User: How can a small helical binder grip a surface where acidic loops surround tyrosines and threonines? The target is the C-terminal domain of Sgf29, a SAGA complex subunit from Schizosaccharomyces pombe.

Target: NTVTFTPGMSVAFKLPYTRHNEGGDWIQCIIIKVTGEGAKQRFEVQDPEPDDDGNAGQIYKTTANHLIQIPAKGTPLPPISPKTNVLARYPETTTFYRAEVIRTLPDGSCKLRFEGEEEVGKETVVERHLVLEYNG

Starting 91-residue minibinder: NEQAERAIRKIRRLIRLFFEAILRLRRGPEGARQEIRQELNQLIQKIQQLEQQYQQQGQPHEQIDQIFRRGAELIEWFRRLAERLEQEEQQ

Here is the predicted structure of the unmutated complex.
Amino acid sequence: NTVTFTPGMSVAFKLPYTRHNEGGDWIQCIIIKVTGEGAKQRFEVQDPEPDDDGNAGQIYKTTANHLIQIPAKGTPLPPISPKTNVLARYPETTTFYRAEVIRTLPDGSCKLRFEGEEEVGKETVVERHLVLEYNG
Amino acid sequence: NEQAERAIRKIRRLIRLFFEAILRLRRGPEGARQEIRQELNQLIQKIQQLEQQYQQQGQPHEQIDQIFRRGAELIEWFRRLAERLEQEEQQ
Repeated sequence: NTVTFTPGMSVAFKLPYTRHNEGGDWIQCIIIKVTGEGAKQRFEVQDPEPDDDGNAGQIYKTTANHLIQIPAKGTPLPPISPKTNVLARYPETTTFYRAEVIRTLPDGSCKLRFEGEEEVGKETVVERHLVLEYNG
Repeated sequence: NEQAERAIRKIRRLIRLFFEAILRLRRGPEGARQEIRQELNQLIQKIQQLEQQYQQQGQPHEQIDQIFRRGAELIEWFRRLAERLEQEEQQ
């Protein structure tokens, strides 16, 4: 299914290439502008967090293939099967990281293991709408 | 209020930077570990300094308490990871 991206929508945005952007870092942004139509659409997205100097967050120009919609809280969503690789927002951050789903909890949230936390056995609960299916 | 919201955003940014640095420590080459450990220690100092200032103000805020609890969890994770990597380097 093709998502229609509109201004005001929350998205996970894949940062462009950097020396430290291994594994495709995805930051939460808001779409502030859409131009063009169909496959030619271009988007401006903004990091809602101000920088260290208090200036407005950076604006990025991008295309649909670098965006994943972040569903609104309360959106009905199907459970994700155990062992599925996903992107999930790390608690108390605005960045999505790779994780593996362990199971869905009775309230619909996901218990998952973030990449890098395997050796300490850390399991983290994340609300379902902040867990994005990803086949990257 | 606006002051509390600014504090929350600043602390959340530090938590994000700390988590990202832990991931770089785990994923990155052995030669970069010393620099990343120094970055992590600096972030710990900043997080702890902010927590001390918050505690001294005596104005409990549930969201801020939760953020600092998460910071403490990450600091513990870093310390355990650093010990494991140090042992790995000694074979």

Expert: It has to cover the rings while making up for the water that polar groups lose on contact. Every effect described here, like every structure, comes from computation rather than experiment. Each step is compared with the template, the best design so far.

User: What does R27D do, in the binder's first helix?

Expert: R27 has no assignable contacts, because the starting design has no reliable placement on the target. The variant ranks just as low. Reversing this charge leaves the placement uncertain, and the start remains the template.

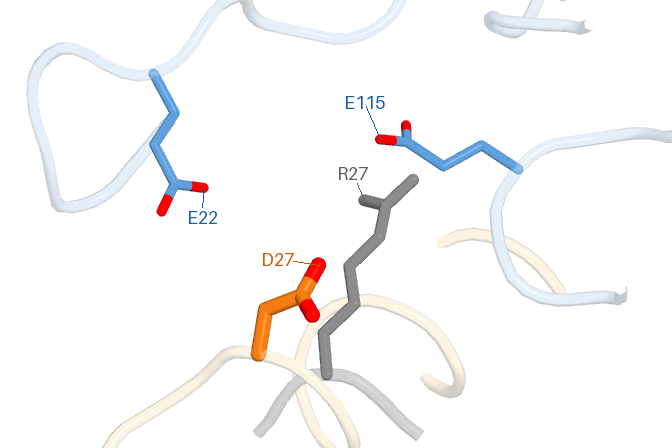
Binder change R27D, with the old side chain gray, the new one orange, and target E22 and E115 blue. Here and below, any dashes link polar atoms that lie close in one sampled model; the text counts only contacts that most of the models share.

User: And R16T, on the same helix?

Expert: R16 likewise has no defined partners. This change is predicted to improve binding greatly and becomes the template. The binder now settles with T16 against target T93, hydrogen bonded to the backbone of target T94. A short polar side chain probably fits close to this loop where arginine cannot.

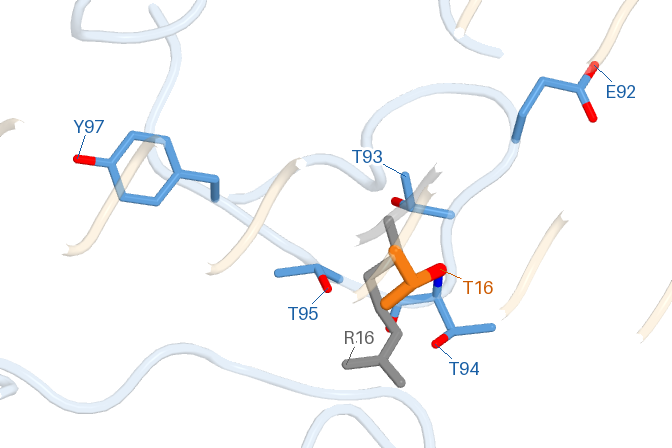
R16T beside target E92, T93, T94, T95 and Y97.

User: What about F19V+P29G+W77Q+R80Q?

Expert: In helix 1, F19 lies against target Y90, T93, T95 and Y97, while loop residue P29 grazes target E22. In helix 3, W77 contacts target Y90, G116 and E117, and R80 meets target V120. The combination ranks lower and is dropped. The binder shifts, V19 keeps only target Y90 and T93, and the other new residues make no lasting contact. Lost aromatic packing is a plausible cause, though no change is isolated.

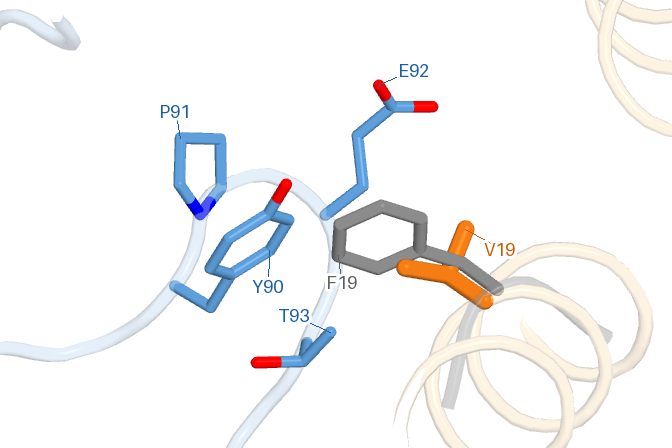
F19V, with the binders overlaid, near target Y90, P91, E92 and T93.

User: How does I15L+L23Y fare?

Expert: Both sit in helix 1, where I15 brushes target E92 and T93, and L23 rests on target Y97. The pair ranks far higher and is carried forward. L15 stays peripheral, while Y23 keeps target Y97 and adds packing and a backbone hydrogen bond with target E115. Binder R26 also gains a salt bridge to that glutamate. These links may explain the gain, but the credit belongs to both changes together.

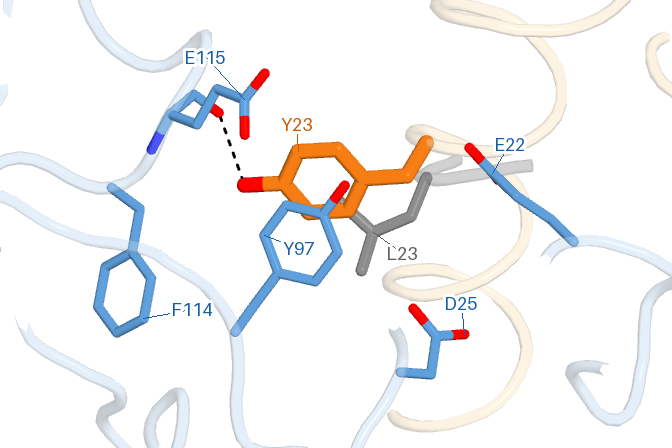
L23Y with target E22, D25, Y97, F114 and E115.

User: What happens with R13N+T16N+Y23E+R26N?

Expert: R13 pairs with target D52, and R26 with target E115, E118 and E119. T16 and Y23 hold their hydrogen bonds to the target backbone. This variant is predicted to bind far more weakly, so the template stands. No dependable placement remains. Removing two positive charges and adding a negative one probably suits this acidic surface poorly.

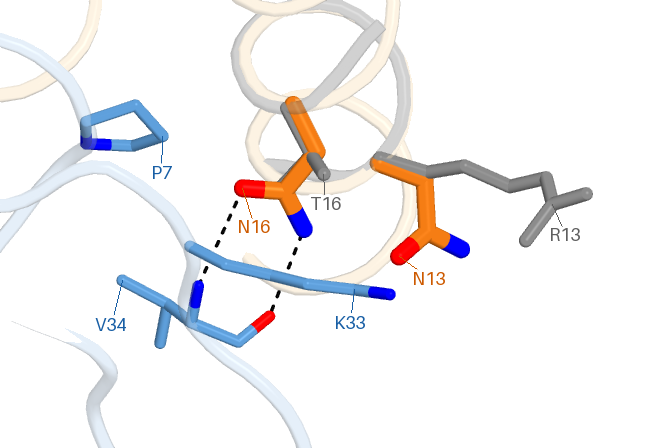
T16N and R13N, with the binders overlaid, and target P7, K33 and V34.

User: And F19L+Y23R?

Expert: F19 covers target Y90, T95 and Y97, and Y23 spans target Y97 and E115. The step ranks lower and is set aside. L19 keeps both tyrosines but loses target T95, while R23 trades target E115 for a salt bridge with target D25. The new charge pair apparently cannot make up for replacing the two rings.

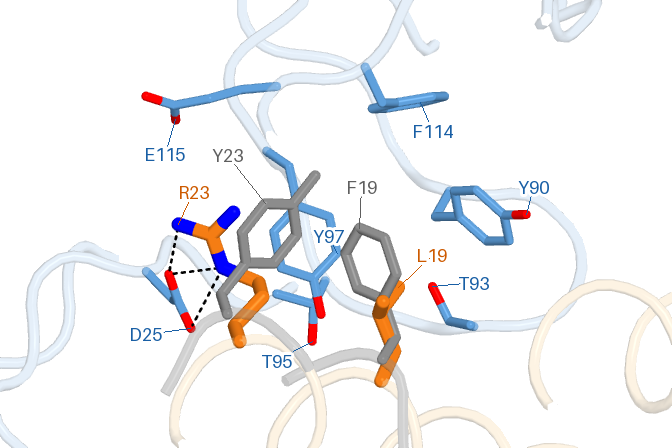
F19L and Y23R among target D25, Y90, T95, Y97 and E115.

User: What does L15F+L81N do?

Expert: L15 only skims target E92 and T93, as helix 3's L81 does target E119. Together the changes are predicted to impair binding severely, and neither is kept. The binder has no reliable position, which such faint contacts do not explain. Disturbed packing between its own helices is one possibility.

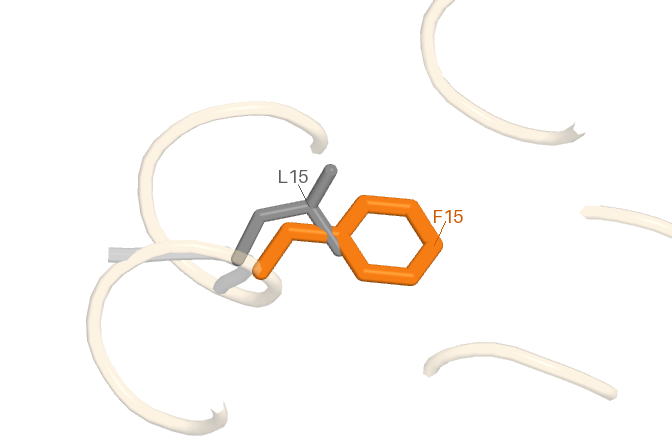
L15F, with the binders overlaid.

User: How about E20L+Y23L+A32E+I67M?

Expert: E20 hydrogen bonds to target T95 but sits near the like charge of target D25. Y23 contacts target Y97 and E115, A32 in helix 2 has no steady partner, and I67 in helix 3 touches target E92. The set ranks slightly higher and becomes the template. L20 lies against target D25 and T95, L23 keeps only target Y97, E32 stays free, and M67 still meets target E92. Relief of repulsion at position 20 may offset the lost tyrosine contacts.

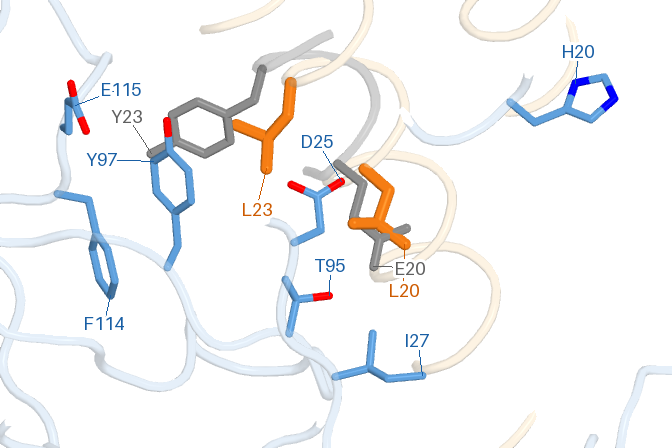
E20L and Y23L near target D25, T95, Y97 and E115.

User: What comes of R13S+E73Q?

Expert: R13 touches target D51 and forms a salt bridge with target D52, while E73 in helix 3 pairs with target K122. The ranking is essentially unchanged, and the template stays. S13 and Q73 hardly reach those charged partners. The bridges may contribute little, as is common when water competes for the charges.

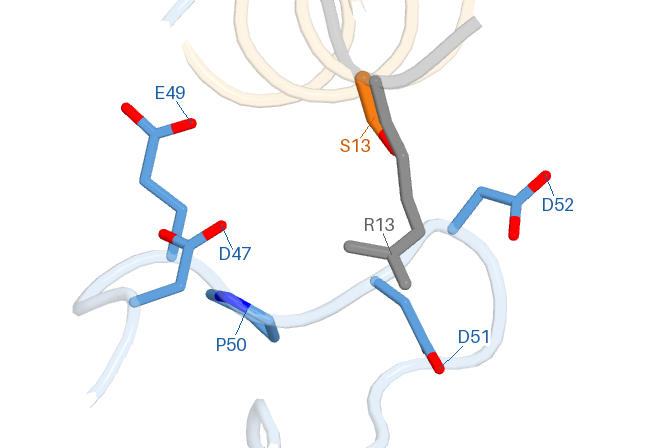
R13S beside target D47, E49, P50, D51 and D52.

User: And W77R alone?

Expert: W77 lies against target G116 and E117, hydrogen bonding to the glycine's backbone. Arginine here is predicted to impair binding and is not adopted. R77 preserves the hydrogen bond and adds a salt bridge with target E117, but no longer packs against the glycine. This suggests that the broad, flat ring matters more here than a complementary charge.

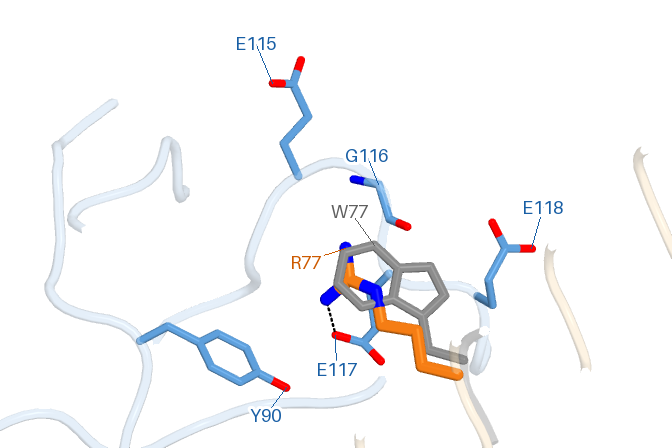
W77R with target Y90, E115, G116, E117 and E118.

User: What about L15R+F19N+R27M+W77Y?

Expert: L15 grazes target E92 and T93, F19 covers target Y90, T95 and Y97, R27 pairs with target D25, and W77 holds target G116 and E117. The variant ranks far lower and is discarded. Its placement becomes uncertain, perhaps because both aromatic contacts are altered while a charge replaces a nonpolar side chain at position 15.

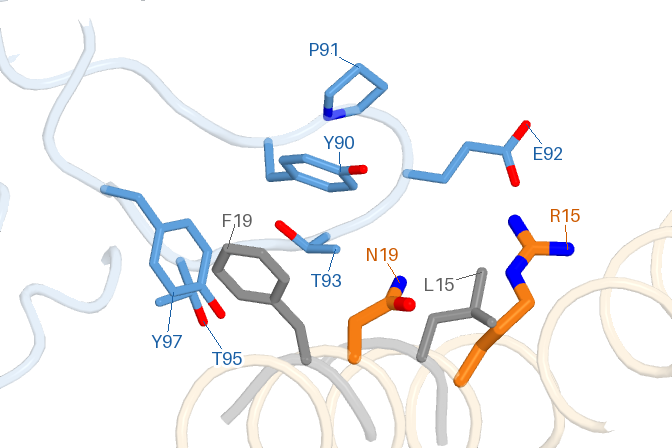
F19N and L15R near target Y90, E92, T93, T95 and Y97.

User: How does L20H+L23I compare?

Expert: L20 contacts target D25 and T95, and L23 touches target Y97. The resulting design is predicted to bind more tightly and takes over as the template. Binder H20 both packs against target T95 and hydrogen bonds to it, while I23 retains target Y97. Histidine may restore the bond that glutamate made without its negative charge, although isoleucine's share cannot be separated.

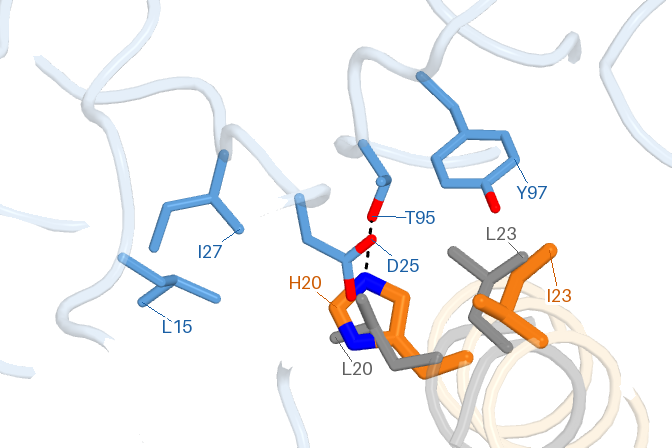
L20H and L23I with target L15, D25, I27, T95 and Y97.

User: What follows from F19W+I23M?

Expert: F19 sits on target Y90, T95 and Y97, sharing the last with I23. This pair ranks lower, leaving the template in place. Both new residues keep those partners, and W19 also reaches target F114, so their contacts do not explain the decline. The larger ring might nudge the helices, since binder W77 loses target Y90.

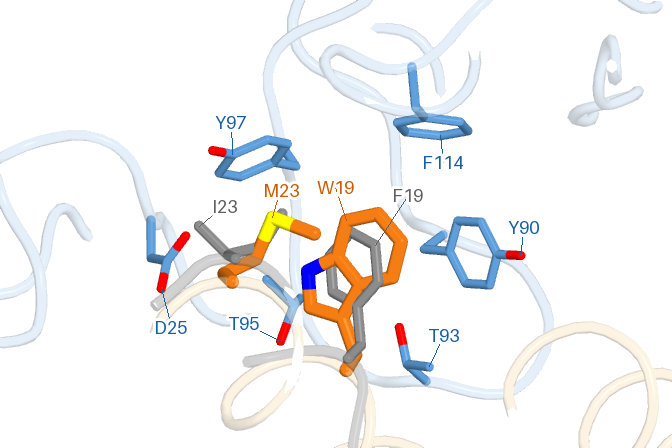
F19W and I23M among target Y90, T95, Y97 and F114.

User: And F19V+H20D+R80Q+E83Q?

Expert: F19 has the same partners, binder H20 bonds to target T95, R80 touches target V120, and E83 in helix 3 has no stable contact. These changes are predicted to impair binding and are left out. V19 loses target T95, D20 bonds to target Y97 instead, Q80 keeps its contact, and Q83 stays free. Reduced packing at 19 and the return of an acid at 20 are likely contributors.

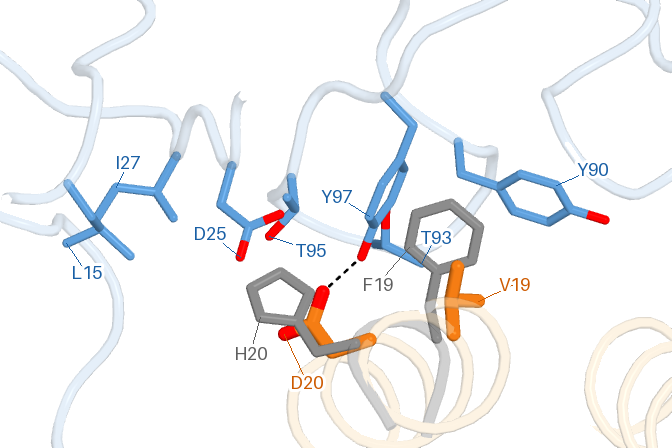
F19V and H20D near target D25, Y90, T95 and Y97.

User: Which design ranks highest overall?

Expert: The template carrying I15L+R16T+E20H+L23I+A32E+I67M, which ranks far higher than the start and has a confidently modelled interface.

Its sequence: NEQAERAIRKIRRLLTLFFHAIIRLRRGPEGERQEIRQELNQLIQKIQQLEQQYQQQGQPHEQIDQMFRRGAELIEWFRRLAERLEQEEQQ

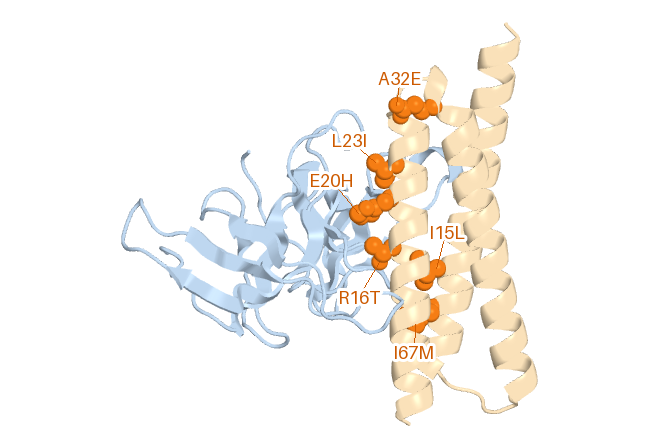
The final complex, with the target pale blue, the binder pale orange, and side chains that differ from the start as orange spheres.

User: What does this target want from a binder?

Expert: The predictions favor close packing by helices 1 and 3. On the binder, that means a small hydrogen-bonding threonine at 16 against target T93 and T94, phenylalanine at 19 across target Y90, T95 and Y97, and tryptophan at 77 over target G116 and E117. Single changes support the choices at 16 and 77, while the case for F19 rests on combinations. Position 20 appears to suit an uncharged hydrogen-bonding partner for target T95, and position 23 a side chain such as isoleucine or tyrosine that covers target Y97. Around this center, binder R12, R13, R26 and R84 meet target E49, D52, E118 and E119 respectively, though not every salt bridge seems necessary.

The predictions disfavor arginine at 16 or 77. With less certainty, they also argue against smaller or larger replacements for F19, acids at 20 or 23, and disturbing leucines 15 and 81, which may support the binder's own fold.